# Designing a minibinder for an IS30-like transposase HTH protein

The target is a transposase IS30-like HTH domain-containing protein from Alphaproteobacteria.

Target sequence: MAARLGADERREVLDLASEGRSDIEIARRIGCSRQTVARVRQRAVASDRTSKGRIIQARVTPEEADAFAAMVDEAGTTTSEMLRRMIRLSAGVADFRAKELEELGRTSRELNAMARNLVQILRLGHAGKLRWNARDAALVERLSVRTEEVARAVQALRAASMRGAFVRTELVGATLGDGGERAKEVGANG

Starting binder: MARFDRMLERMKELNARLREASGEERSELIEELAEATEDFEAFVEELEDSPDSPEFFEFLYGA

In silico complex, binder last:
């Protein structure tokens, strides 16, 4: 290919796909062919093909097997490729969320520690009729700021999770579109 | 309303009331806030341990 997409452009393709945009629209925005967009999506699913592969196996019920076979047939792909796409989508959703979930955990623990410190101050002061000083008021203000940080961390986690969900939806949709295009010759690239 | 929204809103409400409180009300609010933050942290720890659970899905997608 004469024009390869750089890392930033590939990331933008996947971001736009997570928003639910079509390959045609993405291609227009990036300035590449629709086939290039489809290739970027497919490679994100199949990215470890150059290293030694491992086999994963599971028993399924006959009903599960039939439903999966029908999905594979409709997509015009192979059982192996469909399963590989599903595994990557699941791992991608987890990867999209890991940093944001870690941040939410950190901020919630810090908020709890601050609240416990206030309880200790209260108990050492006795009587419930403590005079409220500037230091105590500053602690309450910091609690309020920290609560807002937790709220933002929740929103960041939700945004990251929505991005992952769109990638999963587009992967299924792209598979169905590819399956309807041609079941003959070139689909056997594998 | 999603469970996480209720817990977060409770913490925000307690903080707002705490700013204006004095005496016994302040003491009660500090105890309530400490309990609310502990409950929220415990919930977040469950999500960190089981990110594929139905509770995590409800937390993220809300309704």

All structures and outcomes here are computed predictions, with no experimental confirmation.

## Helices 1 and 2 against the target's helices

Round 1. Does N15T+I30T make the starting binder less effective?

Prediction: No, about equally effective. In binder helix 1, Thr15 still touches target Ser144 but lacks Asn15's hydrogen bond to Thr147. In helix 2, Thr30 keeps target Leu118, Val119 and Leu122 while losing Trp132. Both lost contacts seem dispensable here. The starting design remains the incumbent.

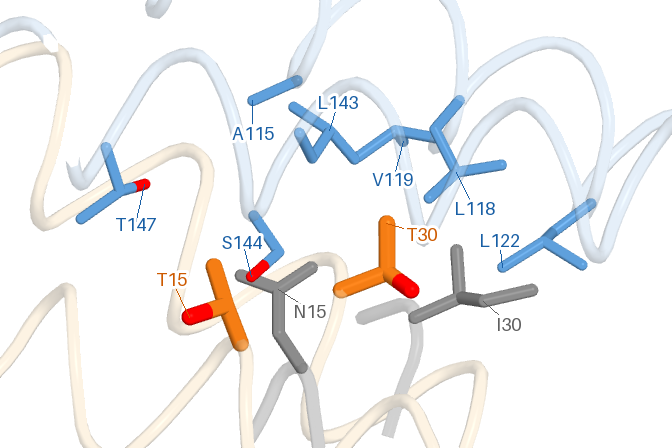
I30T and N15T near target Leu118, Val119, Leu122, Ser144 and Thr147, with old side chains gray, new ones orange and target residues blue. These views use one predicted model apiece and draw its polar contacts as dashes; the description keeps to bonds found in a majority of the models.

Round 2. Briefly, what does L47V+E48L do to binding?

Prediction: Essentially nothing. On binder helix 2, Leu47 only grazes target Leu101, and the shorter valine makes no steady contact. Leu48 retains Glu48's packing on Leu101 but cannot form its salt bridge to target Arg109, which appears nonessential. The incumbent stays.

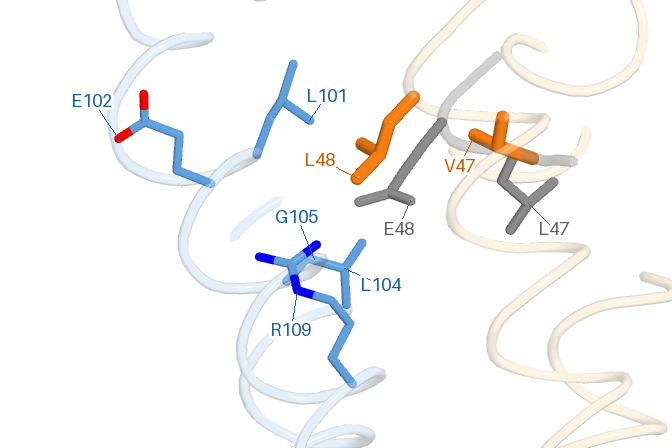
E48L and L47V beside target Leu101 and Arg109.

Round 3. Does L18M+T37F raise, lower or preserve binding?

Prediction: It lowers it. Binder Met18 adds target Leu143 to the existing Val140 contact. Midway along helix 2, Phe37 reaches target Leu143 and Thr147 but gives up Thr37's hydrogen bond to Asn112, and the pose shifts. The ring may be too bulky for a site that suits a small polar residue, though its effect is not isolated. Neither substitution is kept.

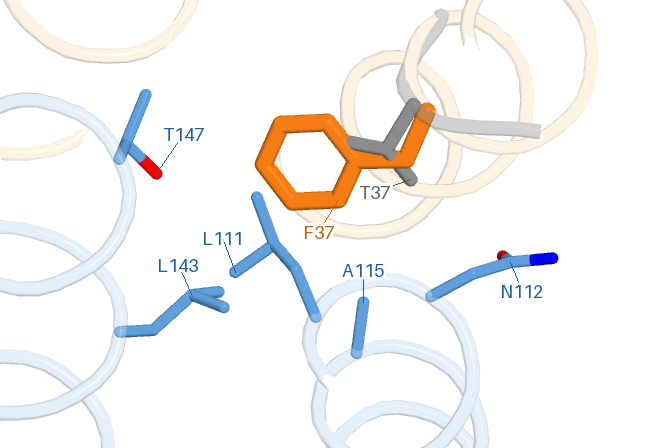
T37F among target Leu111, Asn112, Ala115, Leu143 and Thr147.

Round 4. Is F40M+E48K beneficial, detrimental or neutral?

Prediction: Beneficial. Binder Lys48 stays against target Leu101 and forms a salt bridge with Glu102. It lies near the like-charged target Arg109, but binder Glu45 now pairs with that arginine. Met40 touches target Ser108 and Val150 more lightly than Phe40 does, so the rearranged charges are the likelier source of the gain. This variant becomes the incumbent.

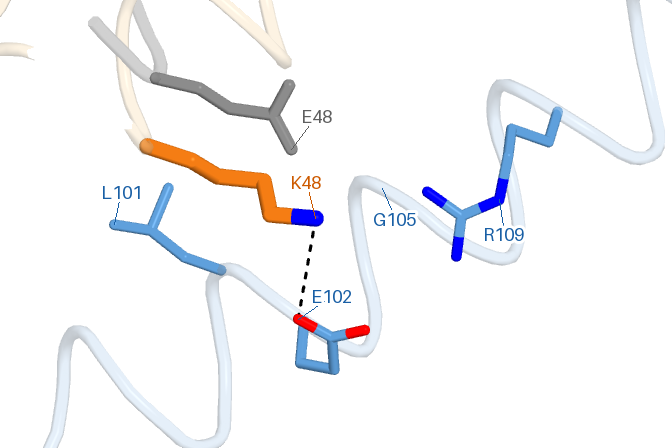
E48K near target Leu101, Glu102 and Arg109.

## The binder's C-terminal end and sites on helices 1 and 2

Round 5. Does the K12Y+Y61W variant hold the target as well as the incumbent?

Prediction: No, less well. Binder Lys12, in helix 1, forms a salt bridge with target Glu148. Tyrosine cannot, and in a different pose it lies against target Glu110 and Met114. In helix 3, Trp61 grazes target Phe96, replacing Tyr61's faint contacts with Arg85, Arg88 and Leu89. The lost charge pair may have helped position the binder. The incumbent stays.

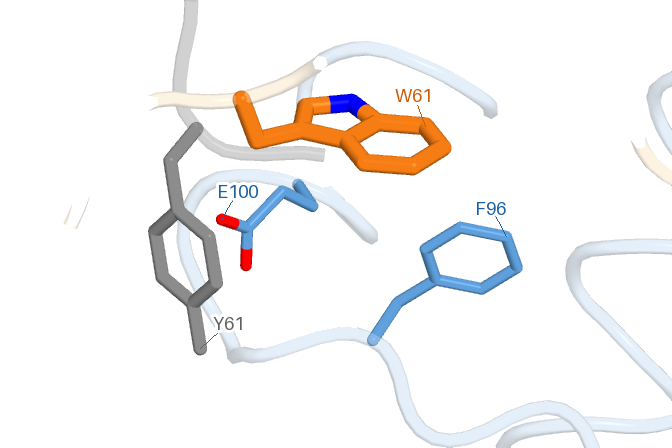
Y61W near target Phe96 and Glu100.

Round 6. Can E31F+Y61D be introduced without losing binding?

Prediction: Yes, binding should hold steady. Binder Glu31 only brushes target Val119, whereas Phe31 rests on Val119 and Leu122. Asp61 has no steady target contact. Either the two changes offset each other or both positions matter little. Neither is carried forward.

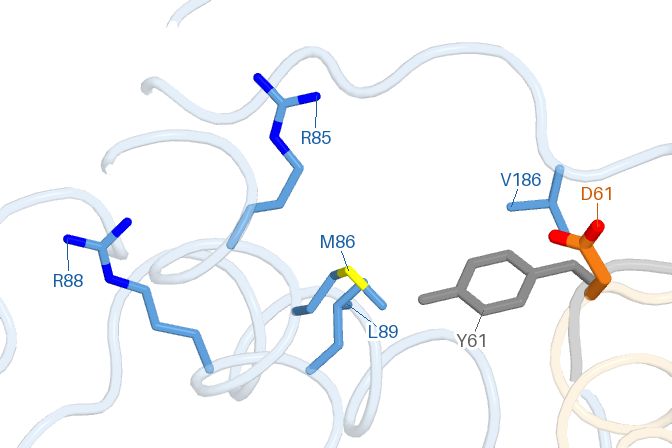
Y61D with target Arg85, Arg88 and Leu89.

Round 7. Does L33F+A63R weaken binding?

Prediction: No, it is about the same. In binder helix 2, Phe33 extends Leu33's contact with target Leu143 to Leu111 and Ala115. However, the pose shifts and binder Thr37 loses Ala115, so the ring may only redistribute packing. At the terminus, Arg63 loses Ala63's faint contact with target Ala75. The incumbent stays.

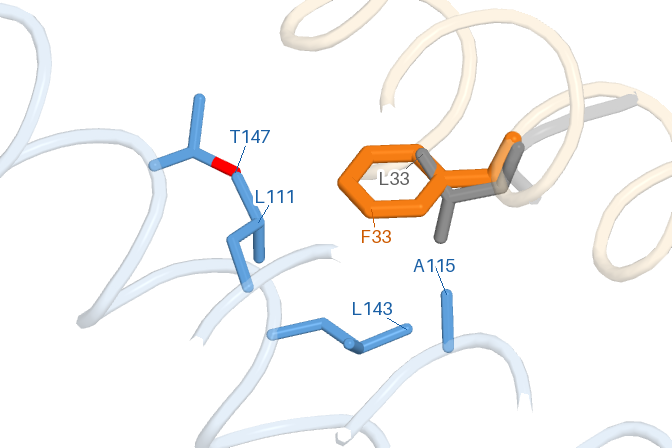
L33F among target Leu111, Ala115 and Leu143.

Round 8. How does K12H+L60I affect binding?

Prediction: It impairs it. Binder His12 loses the salt bridge to target Glu148 and meets Met114 in a different pose. Ile60 rests on target Phe96, replacing Leu60's light contacts around Leu157. Histidine is shorter than lysine and usually uncharged, and the resemblance to round 5 suggests that Lys12 helps set the orientation. The pair is discarded.

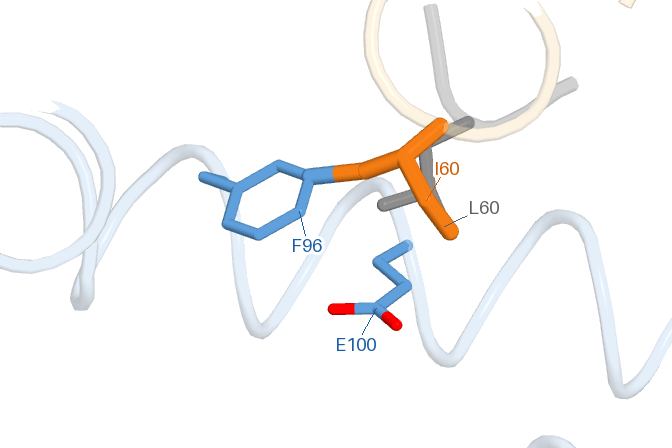
L60I near target Phe96 and Glu100.

## The central nonpolar surface

Round 9. Does N15L+M40F raise, lower or preserve binding?

Prediction: It raises it. Binder Leu15 trades Asn15's contacts with target Ser144 and Thr147 for nonpolar packing on Leu143. Restored Phe40 sits against target Ser108 and Leu111, which methionine only brushes. Better hydrophobic packing plausibly outweighs the lost hydrogen bond, though the credit cannot be divided. This becomes the incumbent, with Lys48 retained.

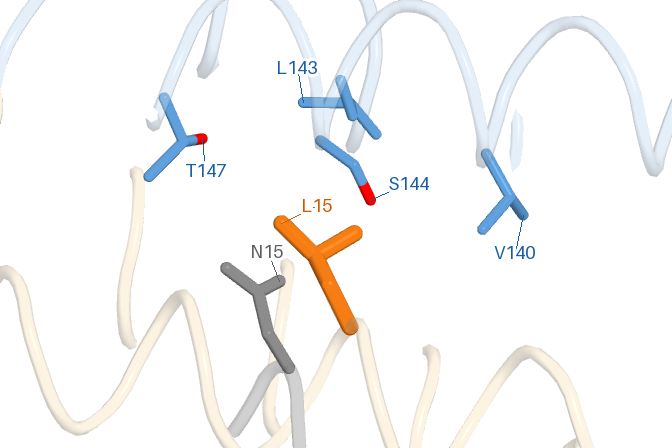
N15L beside target Leu143, Ser144 and Thr147.

Round 10. Which label fits F4L+F57L: beneficial, detrimental or neutral?

Prediction: Strongly detrimental. Binder Phe4, early in helix 1, lies against target Leu104 and Val154, while Phe57 in helix 3 rests on target Arg85. Neither leucine makes steady contact. Leucine is still hydrophobic, so the missing property is probably the reach and broad face of a ring at one or both sites. Both phenylalanines stay.

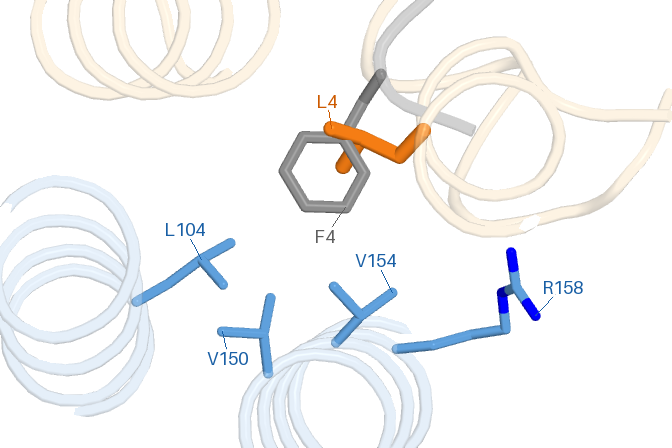
F4L near target Leu104, Val150 and Val154.

Round 11. Does the R26K+F40Y variant hold on as well as before?

Prediction: No, less well. Binder Lys26 touches target Trp132 as Arg26 does, and Tyr40 keeps target Ser108 and Leu111. Apart from binder Arg19 losing its packing on target Glu141, the contacts offer little explanation. Burying a hydroxyl could be costly, or lysine could cover tryptophan less well than arginine's flat guanidinium group. The incumbent stays.

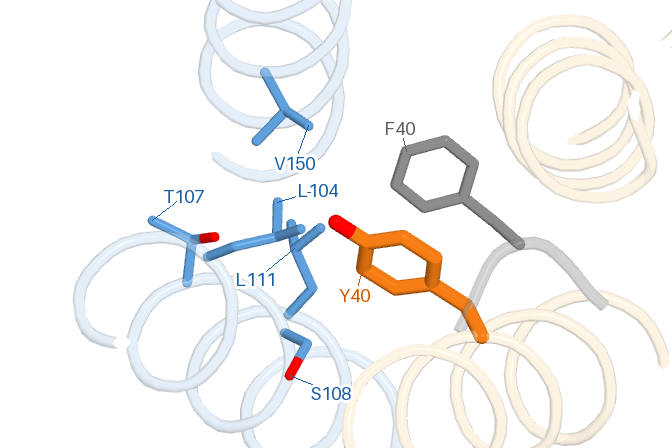
F40Y among target Leu104, Ser108, Leu111 and Val150.

## Helix 3 and the region around target Asp95

Round 12. Can E38R+L60K be introduced without losing binding?

Prediction: Yes, binding should improve. Binder Lys60 leaves Leu60's partners, target Arg97, Leu157 and Ser161, and forms a salt bridge with Asp95 in a target loop. Binder Phe59 also gains target Leu101. Arg38, like Glu38, only grazes target Asn112, so position 60 is the likelier contributor. Both substitutions enter the new incumbent.

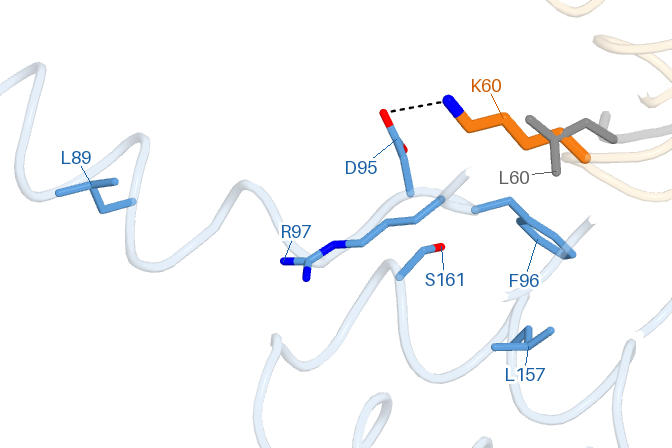
L60K with target Asp95, Arg97, Leu157 and Ser161.

Round 13. Does F56T+K60E make the binder less effective?

Prediction: Yes, much less effective. Binder Thr56 loses Phe56's packing on target Leu101, and Glu60 loses the bridge to Asp95, which an acidic side chain would tend to repel. The pose shifts, with binder Phe4 and Phe59 losing target Leu104 and Leu101 respectively. Removing a ring and a charge pair together probably loosens this whole end. The incumbent stays.

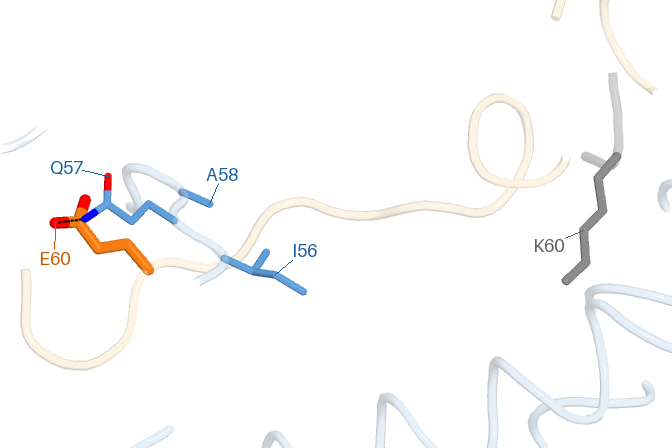
K60E with target Ile56, Gln57 and Ala58.

Round 14. In brief, what does R26P+Y61F do to binding?

Prediction: It impairs it. Binder Pro26 only skims target Trp132, where Arg26 packs, and proline may also disturb helix 2. Phe61 rests on target Met162, replacing Tyr61's faint contact with Arg158. Since position 61 tolerates even aspartate in round 6, proline is the stronger suspect. Neither is kept.

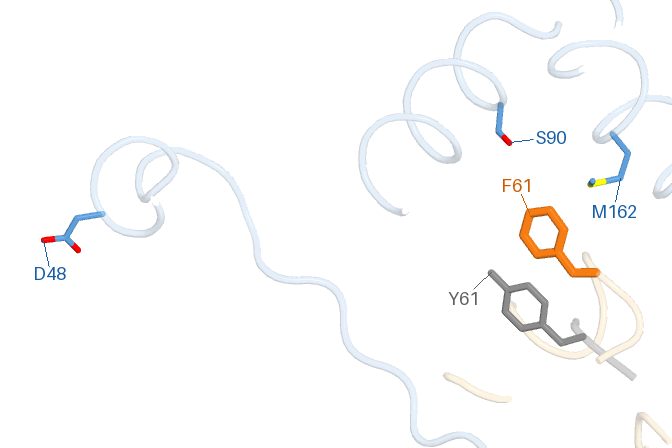
Y61F near target Ser90 and Met162.

Round 15. Does F59L+K60L raise, lower or preserve binding?

Prediction: It lowers it. Binder Leu59 keeps the backbone hydrogen bond to target Arg158 and the contact with Val154, but loses Phe96, Leu101 and Leu104. Leu60 returns to target Arg97 and Leu157, giving up the Asp95 salt bridge. Either the smaller side chain or the missing charge could explain the drop. The incumbent stays.

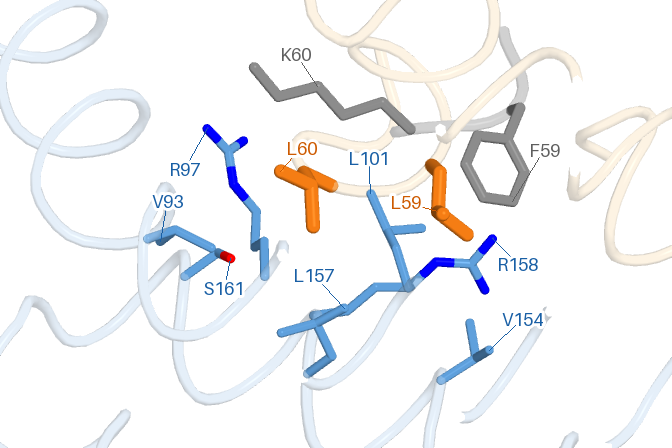
K60L and F59L near target Arg97, Leu101, Val154, Leu157 and Arg158.

## Helix 1 and its neighbours on helix 2

Round 16. Is L15F+E41P beneficial, detrimental or neutral?

Prediction: Strongly detrimental, and the variant cannot be placed reliably on the target. In the incumbent, binder Leu15 fits against target Leu143 and Ser144, while Glu41 touches target Ser108 and Arg109 and hydrogen-bonds to Asn112. Phenylalanine might crowd the first site, and proline might distort helix 2, but no dependable structure tests either idea. The pair is discarded.

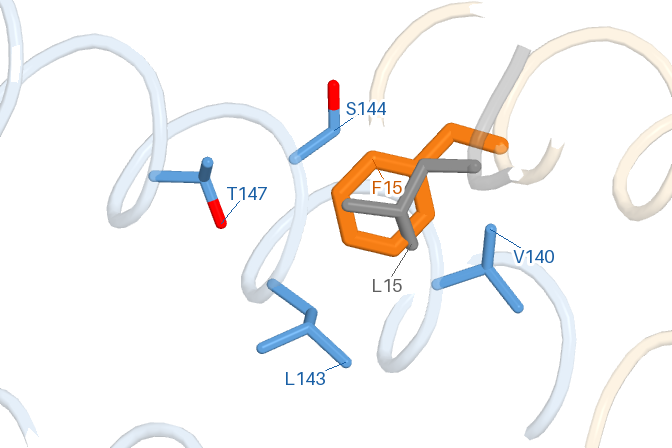
L15F, overlaid on the incumbent's pose, beside target Leu143, Ser144 and Thr147.

Round 17. Does the M11I+R26A variant keep the incumbent's hold on the target?

Prediction: No, it holds less well. Binder Met11 reaches target Leu111 and Thr147, whereas the shorter, branched isoleucine only brushes Thr147. Ala26 makes slight contact with target Leu130 and Trp132. Binder Leu18 and Ala21 pick up Trp132, apparently without making up for the lost reach. Neither substitution is kept.

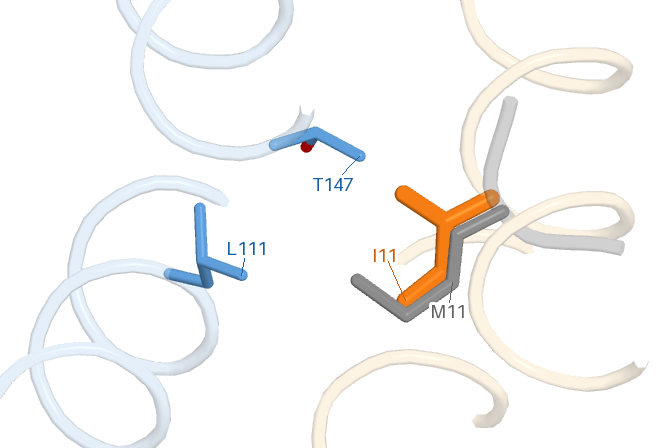
M11I beside target Leu111 and Thr147.

## What this target wants from a binder

The best design comes from round 12. It carries N15L+E38R+E48K+L60K and is predicted to bind far better than the start, with a confidently modelled interface.

Final binder: MARFDRMLERMKELLARLREASGEERSELIEELAEATRDFEAFVEELKDSPDSPEFFEFKYGA

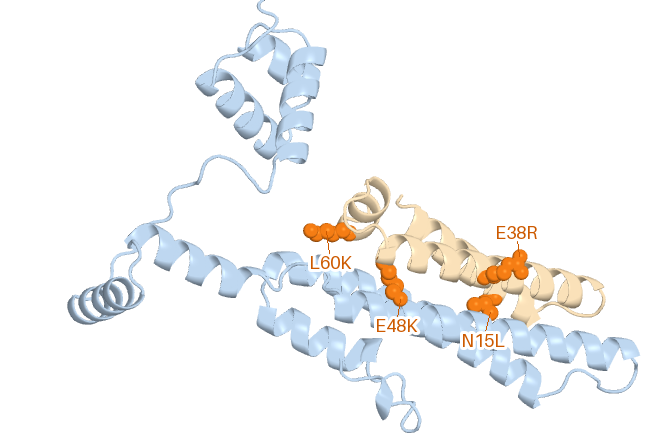
The final complex, with the target pale blue, the binder pale orange and side chains that differ from the start shown as orange spheres.

Because substitutions come in pairs, preferences at single positions are inferences. The predictions favor aromatic rings at binder positions 4, 56 and 59, over the target patch formed by Phe96, Leu101, Leu104 and Val154, with Phe57 also retained. Along the middle, they favor binder Met11, Leu15 and Phe40 against target Leu111 and Leu143, with small, polar Thr37 and Glu41 hydrogen-bonding to target Asn112.

Around this packing, they favor complementary charges: binder Lys12, Lys48 and Lys60 opposite target Glu148, Glu102 and Asp95. Binder Asp5, Arg19 and Glu45 also pair with target Arg158, Glu141 and Arg109, though no round varies them. Arg26 seems worth keeping against target Trp132, since every variant replacing it fares worse.

The predictions disfavor shrinking the aromatic anchors, removing the charge at 12 or 60, adding rings at 15 or 37, and putting proline in helix 2. Extra bulk at binder positions 31 and 33 brings more contact without a computed gain.